The target was shikimate kinase: MAHPAVILVGPPGAGKSSVGEVLAARLGVGFRDTDADIVASVGKPIADIFVDEGEPHFRALEAAAVRAAVAEHAGVLALGGGAVMRAETEELLSGLPVVFLDVELHDAVKRVGLDAPRPLLVGNPRARWRELMEQRRPVYTRVARAVVSTAGLTPDQVADAVLDALELSKS

The starting minibinder was: GKSWDEMTVKELGEYLLRLYNEGKIPPRQYLNQMIKKIKAEKVETLENNPKKKEYLFTTKKGERYVLELGVDDSDPWITLAKLN

Co-folded model of the target and the binder:
């Protein structure tokens, strides 16, 4: 009866993929990313899915991908930043080893390249990130068994903290 | 208040971005409305990148704009820049 050993949630720039791969290597298990699953299943980039099909359609695909991965994957699983906002997904995660990787804006900006190469007429990605984080933090915190700050830490150090928080210390 | 015809490119872009962020319009509608408002004669896709789509709009008068739809961790964002 398999379920993931670790489930990572958090906003863009939290390092879910890099930390997740380190964790998977240390635990001797696989790493799985629901966004990668969606891309493989649909055969096109997520940006194209949004433009072609719209966000509600993408979120339905996302919910299905999360459900499948939780049922099938015994390793480390990373969820997209907005996945937990769907009530069915929040319920699915209940009782599972979910870790919220909490990141500060200045670290997230460096990791995901939120700097604009030229002045913008429309849009403010940093303000949007803050808005998303403000909306989502209560949900990330509620679904998580543990919250791990990534501030000033390398992926290896974050992985150490995750293992400690879940009592999965490397042997 | 202000009708869409009366808004500048910046004003409409910011208004539509607010609607997009509230889930009231899809990205395709944002793109199509901005093409119409800018009066783009030519629309080119500049970037074939899994995380980002860039559209170059060129008007009949030679004005150029870049619309970016970036996707970070399944969370999209939209920006618009005027090149000159």
């Amino acid at each position: 009866m398999a379920h993931p050993a670790v489930i990572l949630v958090g906003p863009p720039g939290a390092g879910k993929s890099s930390v997740g791969e380190v964790l998977a290597a240390r635990l001797g298990v696989g790493f799985r990313d629901t966004d990668a699953d969606i891309v493989a299943s649909v055969g096109k980039p997520i940006a194209d899915i949004f433009v072609d099909e719209g966000e509600p359609h993408f979120r339905a695909l996302e919910a299905a991908a999360v459900r499948a991965a939780v049922a099938e994957h015994a390793g480390v699983l990373a969820l997209g930043g907005g996945a937990v906002m769907r009530a069915e997904t929040e319920e699915l995660l209940s009782g599972l080893p979910v870790v919220f990787l909490d990141v500060e804006l200045h670290d997230a900006v460096k990791r995901v390249g939120l700097d604009a190469p030229r002045p913008l007429l429309v849009g403010n990605p940093r303000a949007r990130w803050r808005e998303l984080m403000e909306q989502r933090r209560p949900v990330y915190t509620r679904v998580a068994r543990a919250v791990v700050s990534t501030a000033g830490l390398t992926p290896d150090q974050v992985a150490d903290a995750v293992l400690d928080a879940l009592e999965l210390s490397k042997s | 208040g202000k009708s869409w015809d009366e808004m500048t490119v910046k004003e409409l872009g910011e208004y539509l971005l607010r609607l997009y962020n509230e889930g009231k319009i899809p990205p395709r509608q944002y793109l199509n409305q901005m093409i119409k408002k800018i009066k783009a004669e030519k629309v080119e896709t500049l970037e074939n990148n899994p995380k980002k789509k860039e559209y170059l709009f060129t008007t009949k008068k030679g004005e150029r704009y870049v619309l970016e739809l970036g996707v970070d961790d399944s969370d999209p964002w939209i920006t618009l820049a005027k090149l000159n």

All structures and effects on binding were computed, not measured in an experiment.

Round 1 tested L80K. In the binder's fourth strand, L80 rested against target V122 and formed backbone-to-backbone hydrogen bonds with target L121 and V122. In predicted binding, the L80K variant was severely impaired, so the starting sequence remained the working design. No reliable bound structure emerged, leaving no new contacts to inspect. A charged lysine was probably a poor match for these hydrophobic target residues.

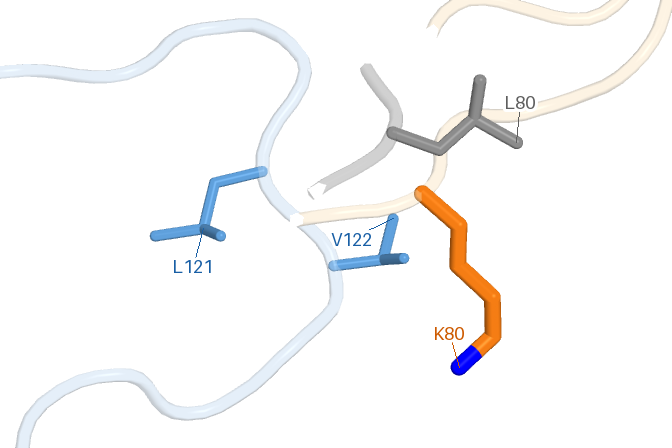
L80K, with the old side chain in gray, the new one in orange, and target L121 and V122 in blue. Each close-up shows one of several predicted models, with close polar atoms joined by dashes; a bond that most other predictions lack is treated as absent in the text.

Round 2 made the replacement S74G in a binder loop. The serine touched target F58 and hydrogen-bonded to target E62 and, through its backbone, R59. Our calculations indicated that S74G favored complex formation, and it entered the working design. The glycine backbone bonded to target D35 as well as R59, while binder D73 gained a hydrogen bond to the backbone of target G81. Small, flexible glycine may have let the loop settle into a better position.

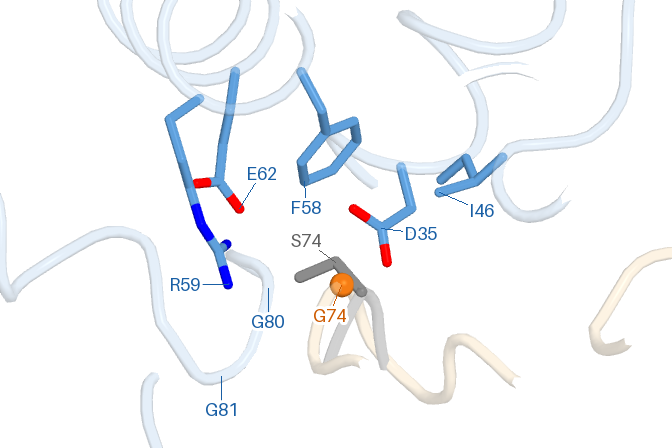
S74G among target D35, F58, R59, E62 and G81.

Round 3 combined G13A+L69F+D72E. Binder G13 grazed target V122, L69 lay against target V51, and D72 met target V112. The prediction: a much worse binder, which was set aside. A13 now pressed on target V122, F69 kept target V51, and E72 added target P12. However, binder V9, L17 and L80 lost their packing with target L121 or V122. The added bulk may have disturbed that patch, though no single replacement could be blamed.

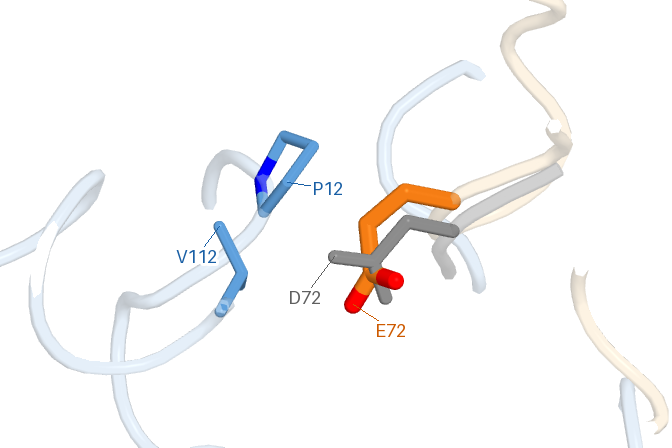
D72E beside target P12 and V112.

Round 4 tried P27F in the binder's second helix, where the proline contacted target V51. After P27F, the binder was expected to bind far more tightly, and the replacement was kept. The phenylalanine met the same valine. Elsewhere, binder P76 gained contact with target E55 and binder W77 with target L132, while binder L17, K53 and L69 lost some packing. A larger hydrophobic side chain may have covered the valine better, but the contacts did not clearly explain so large a gain.

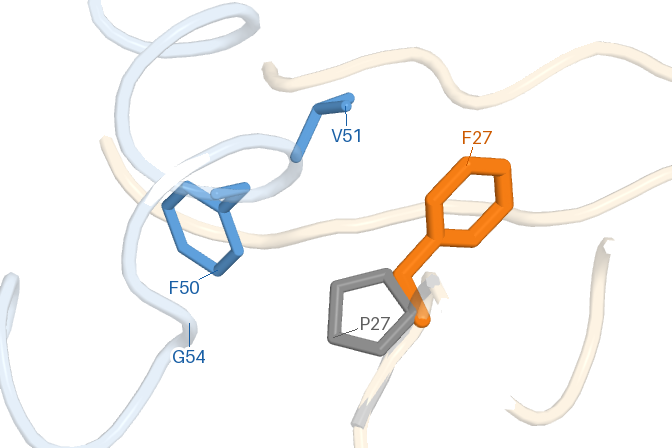
P27F near target F50, V51 and G54.

Round 5 introduced Y20F+G70L+P76A. Binder Y20 only brushed target F50 and E55, P76 sat against both, and G70 had no lasting contact. Predicted recognition of the target improved over the working design, and all three replacements were carried forward. F20 and A76 both touched target F50, while L70 skimmed target V112, G113 and L114. Binder F27 and R28 also gained backbone hydrogen bonds with target F50 and V51, respectively. A closer fit along this target helix plausibly helped, but the credit belonged to the set.

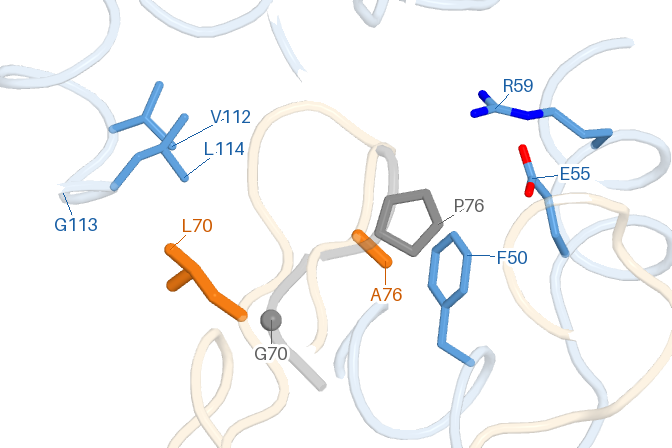
P76A and G70L with target F50, E55, R59, V112, G113 and L114.

Round 6 examined L17F in the binder's first helix, where the leucine leaned on target V122. Once L17F was made, the modelled interaction was about as strong as before, and the working design stayed as it was. The phenylalanine found no stable contact, although binder N21 gained a hydrogen bond to target R128. Either that bond offset the loss, or the leucine had contributed little.

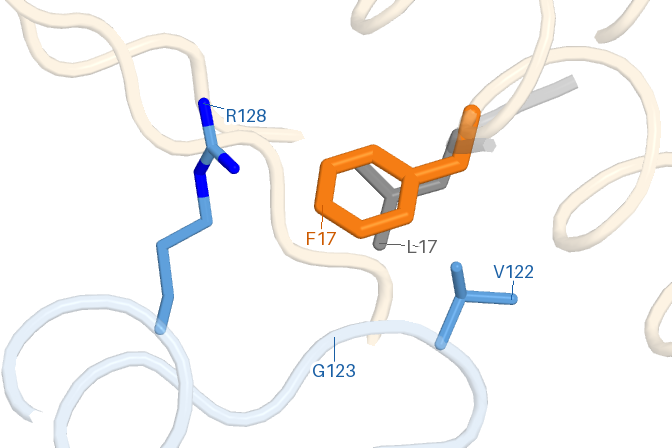
L17F with target V122, G123 and R128.

Round 7 tested A76L, at a binder alanine that lay against target F50. The variant's predicted binding was impaired, so alanine stayed. Leucine still reached target F50, but binder F20 lost its packing there and binder F27 lost its backbone bond to it, while some contacts formed elsewhere. The larger side chain seemed to crowd its neighbors away from a shared partner.

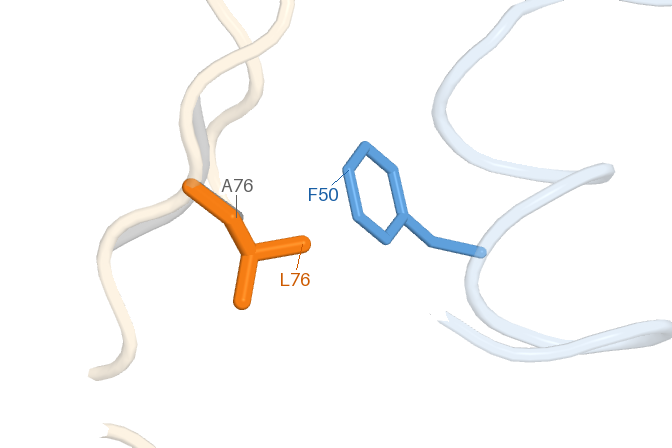
A76L beside target F50.

Round 8 brought in G23W+F27I+A76Y. Binder G23 lay at the fringe of target E55 and P56, F27 touched target V51 and bonded to the backbone of F50, and A76 contacted target F50. The calculations indicated that the combination strongly disfavored complex formation, and it was dropped. W23 made no lasting contact, whereas I27 kept the old ones and added packing with target F50. Y76 touched target F50 and hydrogen-bonded to target E55 and R128, but binder F20 and N21 lost their packing. Crowding at position 76 would fit round 7, although the other replacements may have contributed.

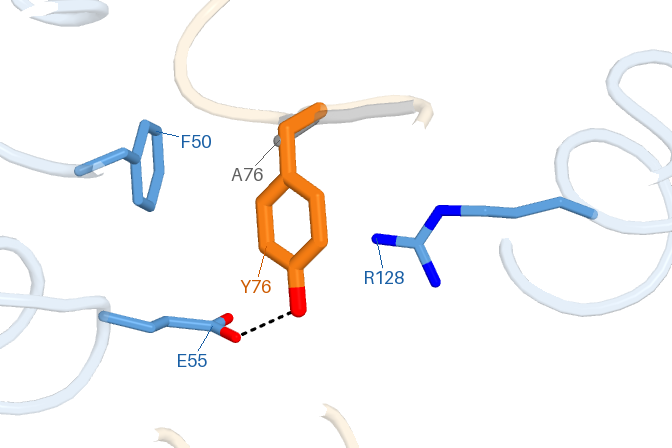
A76Y with target F50, E55 and R128.

Round 9 tried P26K, at a binder loop proline in only faint contact with the target stretch from F50 to G54. The computed result: no real change in binding, and proline was retained. The lysine lay along target D52 and E53 and hydrogen-bonded to the D52 backbone. Polar contacts at the edge of an interface often gain little because they compete with water, which may have applied here.

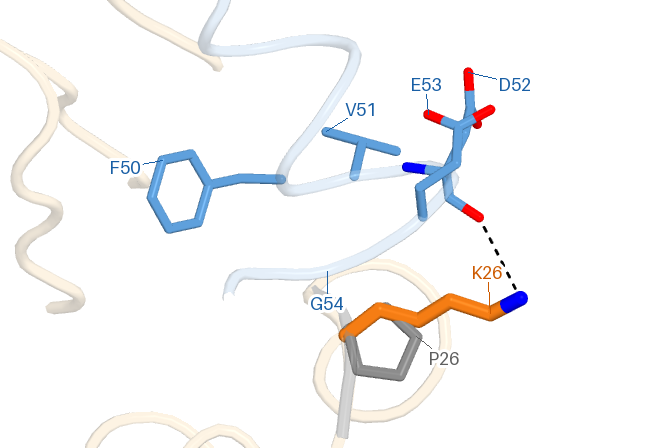
P26K alongside target F50, V51, D52, E53 and G54.

Round 10 tested W77Y. The binder's tryptophan nestled among target P12, V112, L114, P125, R128 and W129 and hydrogen-bonded to the P125 backbone. After W77Y, the binder was predicted to bind much as before, and the working design kept tryptophan. Tyrosine gave up that bond and the contacts with target P12 and V112 but held the rest, suggesting that a smaller aromatic ring supplied most of what mattered.

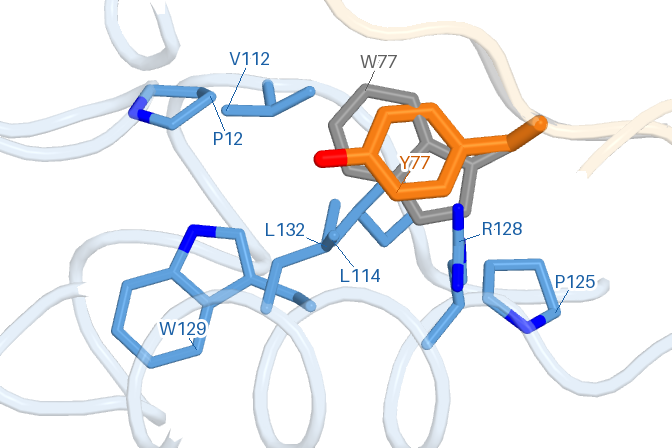
W77Y among target P12, V112, L114, P125, R128 and W129.

Round 11 combined K51R+V71M+G74I. Binder K51 grazed target A47, V71 sat against target I46, A47 and F50, and the G74 backbone bonded to target D35 and R59. Modelled recognition of the target was far poorer than in the working design, and the set was rejected. R51 bonded to the backbone of target V112, and M71 lost target I46. I74 traded its hydrogen bonds for packing against target D35, F58, G80 and G81, while binder D73 lost its backbone-to-backbone bond with target G81. As in round 2, a side chain at position 74 may have hindered the loop, but its effect was not isolated here.

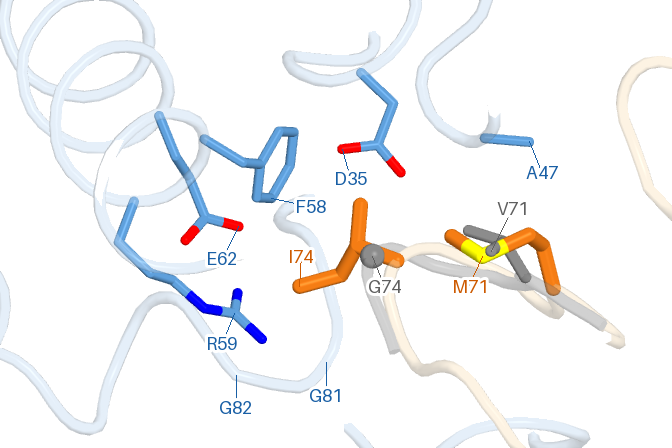
G74I and V71M with target D35, A47, F58, R59 and G81.

Round 12 made W77F, returning to the binder tryptophan that bonded to target P125 and filled the site around it. With W77F in place, the predicted interaction was essentially preserved, and the working design was left alone. Phenylalanine touched target L114, P125, R128, W129 and L132. Since its ring has no hydrogen-bond donor, this supported the inference that packing mattered more here than the bond.

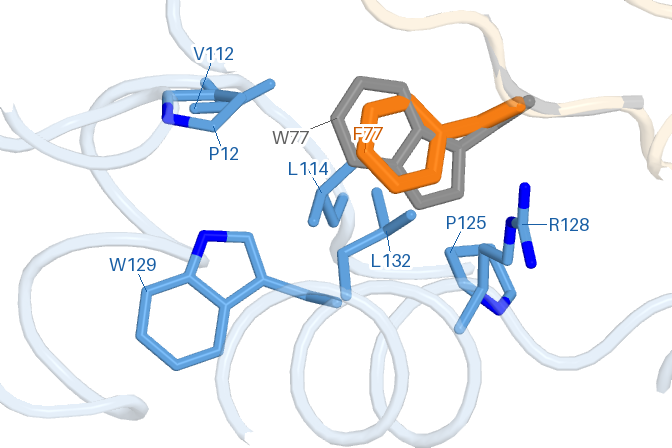
W77F among target L114, P125, R128, W129 and L132.

Round 13 tried L17G, removing a binder side chain that met target V122. Computed binding of the L17G variant was about unchanged, and leucine remained. Glycine had no steady partner, and binder E14 also lost contact with target V122. Together with round 6, this suggested that position 17 added little, even though the leucine touched the target.

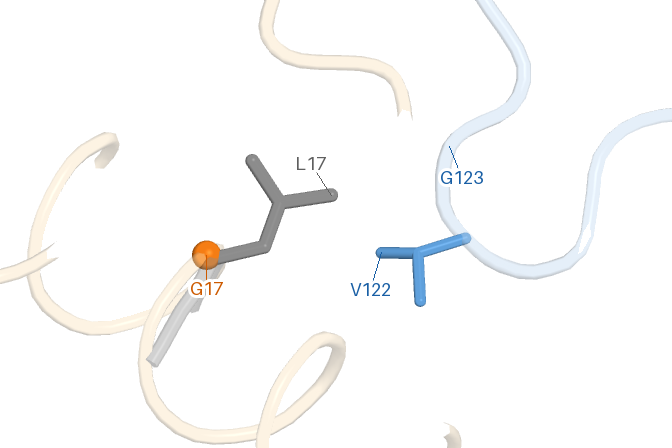
L17G near target V122 and G123.

Round 14 examined L80Y, at the binder leucine that paired its backbone with target L121 and V122 and rested on the latter. Our calculations indicated that L80Y was roughly neutral toward complex formation, and it was not adopted. Tyrosine preserved the backbone bonds and lay against both residues. Compared with round 1, this implied that the position could accept a large ring and that lysine's charge had been the likelier problem.

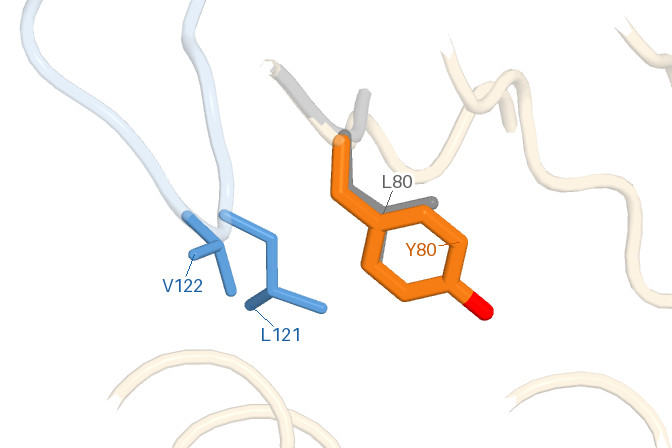
L80Y beside target L121 and V122.

Round 15 introduced P26M+F27W+D73F. Binder P26 skirted target F50 to G54, and F27 engaged target F50 and V51. Binder D73 formed a salt bridge with target K16, touched target P12 and G80, and bonded to target G81, though it sat near the like-charged target D35. The prediction: a worse binder, which was not kept. M26 reached target E53, while W27 and binder R28 lost their backbone bonds to the target helix. F73 packed among target K16, D33, D35, L79 and G80 but could not form the salt bridge. The lost polar contacts may together have outweighed the added packing.

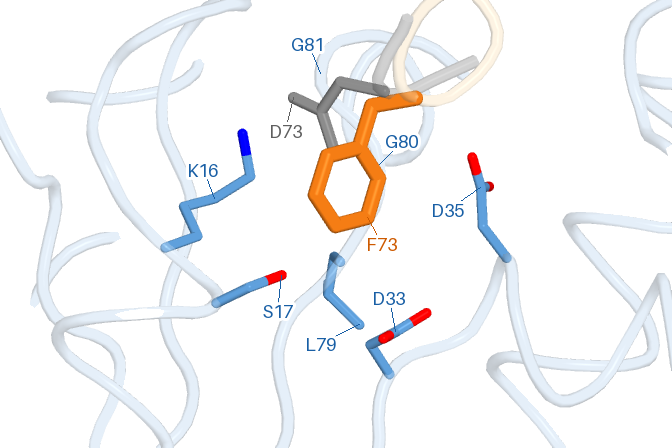
D73F among target K16, D33, D35, L79, G80 and G81.

Round 16 tested E14I in the binder's first helix, where the glutamate touched target V122. After E14I, the binder was expected to hold about as tightly as before, so glutamate stayed. Isoleucine kept that contact, while binder K10 lost its hydrogen bond to the backbone of target L121. Any benefit from a more hydrophobic side chain was apparently small or offset.

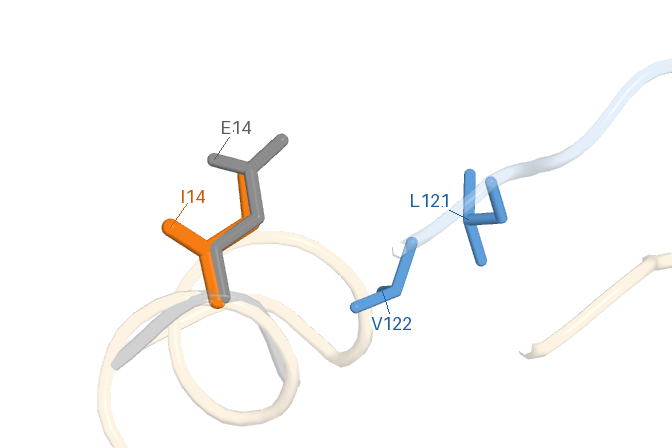
E14I near target L121 and V122.

Round 17 combined F27D+Y30F+P50Y. Binder F27 lay on target V51 and bonded to the backbone of target F50, binder Y30 brushed target V122, and binder P50 met target P45. Predicted recognition was much poorer than in the working design, and the variant was discarded. D27 and Y50 kept the same partners, F30 had no persistent contact, and binder E14 and L83 lost their packing. These shifts did not readily explain the size of the drop. An aspartate against hydrophobic target V51, near acidic D52, was a plausible cause, but it was never tested alone.

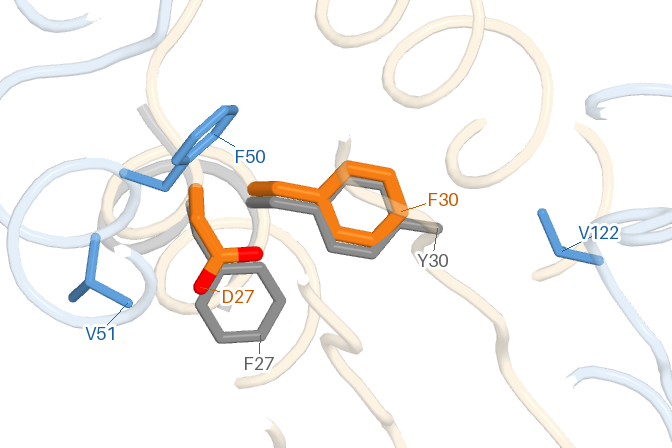
F27D and Y30F with target F50, V51 and V122.

The best design overall was the working design from round 5, which carried Y20F+P27F+G70L+S74G+P76A and was predicted to bind far better than the start.

Its sequence was: GKSWDEMTVKELGEYLLRLFNEGKIPFRQYLNQMIKKIKAEKVETLENNPKKKEYLFTTKKGERYVLELLVDDGDAWITLAKLN

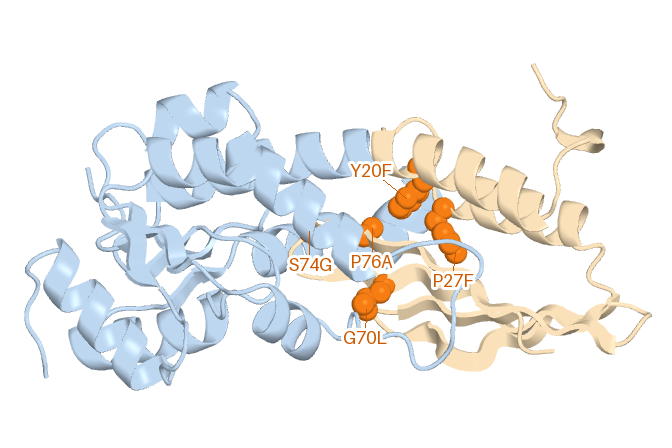
The whole final complex, with the target in pale blue, the binder in pale orange, and side chains that differ from the start as orange spheres.

Against target F50 and V51, the predictions favored hydrophobic side chains with room for backbone hydrogen bonds. Phenylalanine at binder position 27 gave the largest gain. Phenylalanine at 20 and alanine at 76 were favored as part of a set with L70, and every variant that enlarged that alanine fared worse.

In the binder's loop and the strand that follows, they favored glycine at 74, flanked by aspartates that paired with the target's positive charges: D73 with target K16, and D75 with target R59 and R136. Neither aspartate was tested alone. Binder position 77 accepted tryptophan, tyrosine or phenylalanine, and position 80 accepted leucine or tyrosine, with its backbone bonded to target L121 and V122. Binder positions 14, 17 and 26 were indifferent to the single replacements tried.

The predictions argued against lysine at binder position 80 and bulk at 76 and, less certainly, against a charge at 27 or a large side chain at 74. They generally favored a close fit that preserved backbone hydrogen bonds over larger side chains that merely touched more of the target.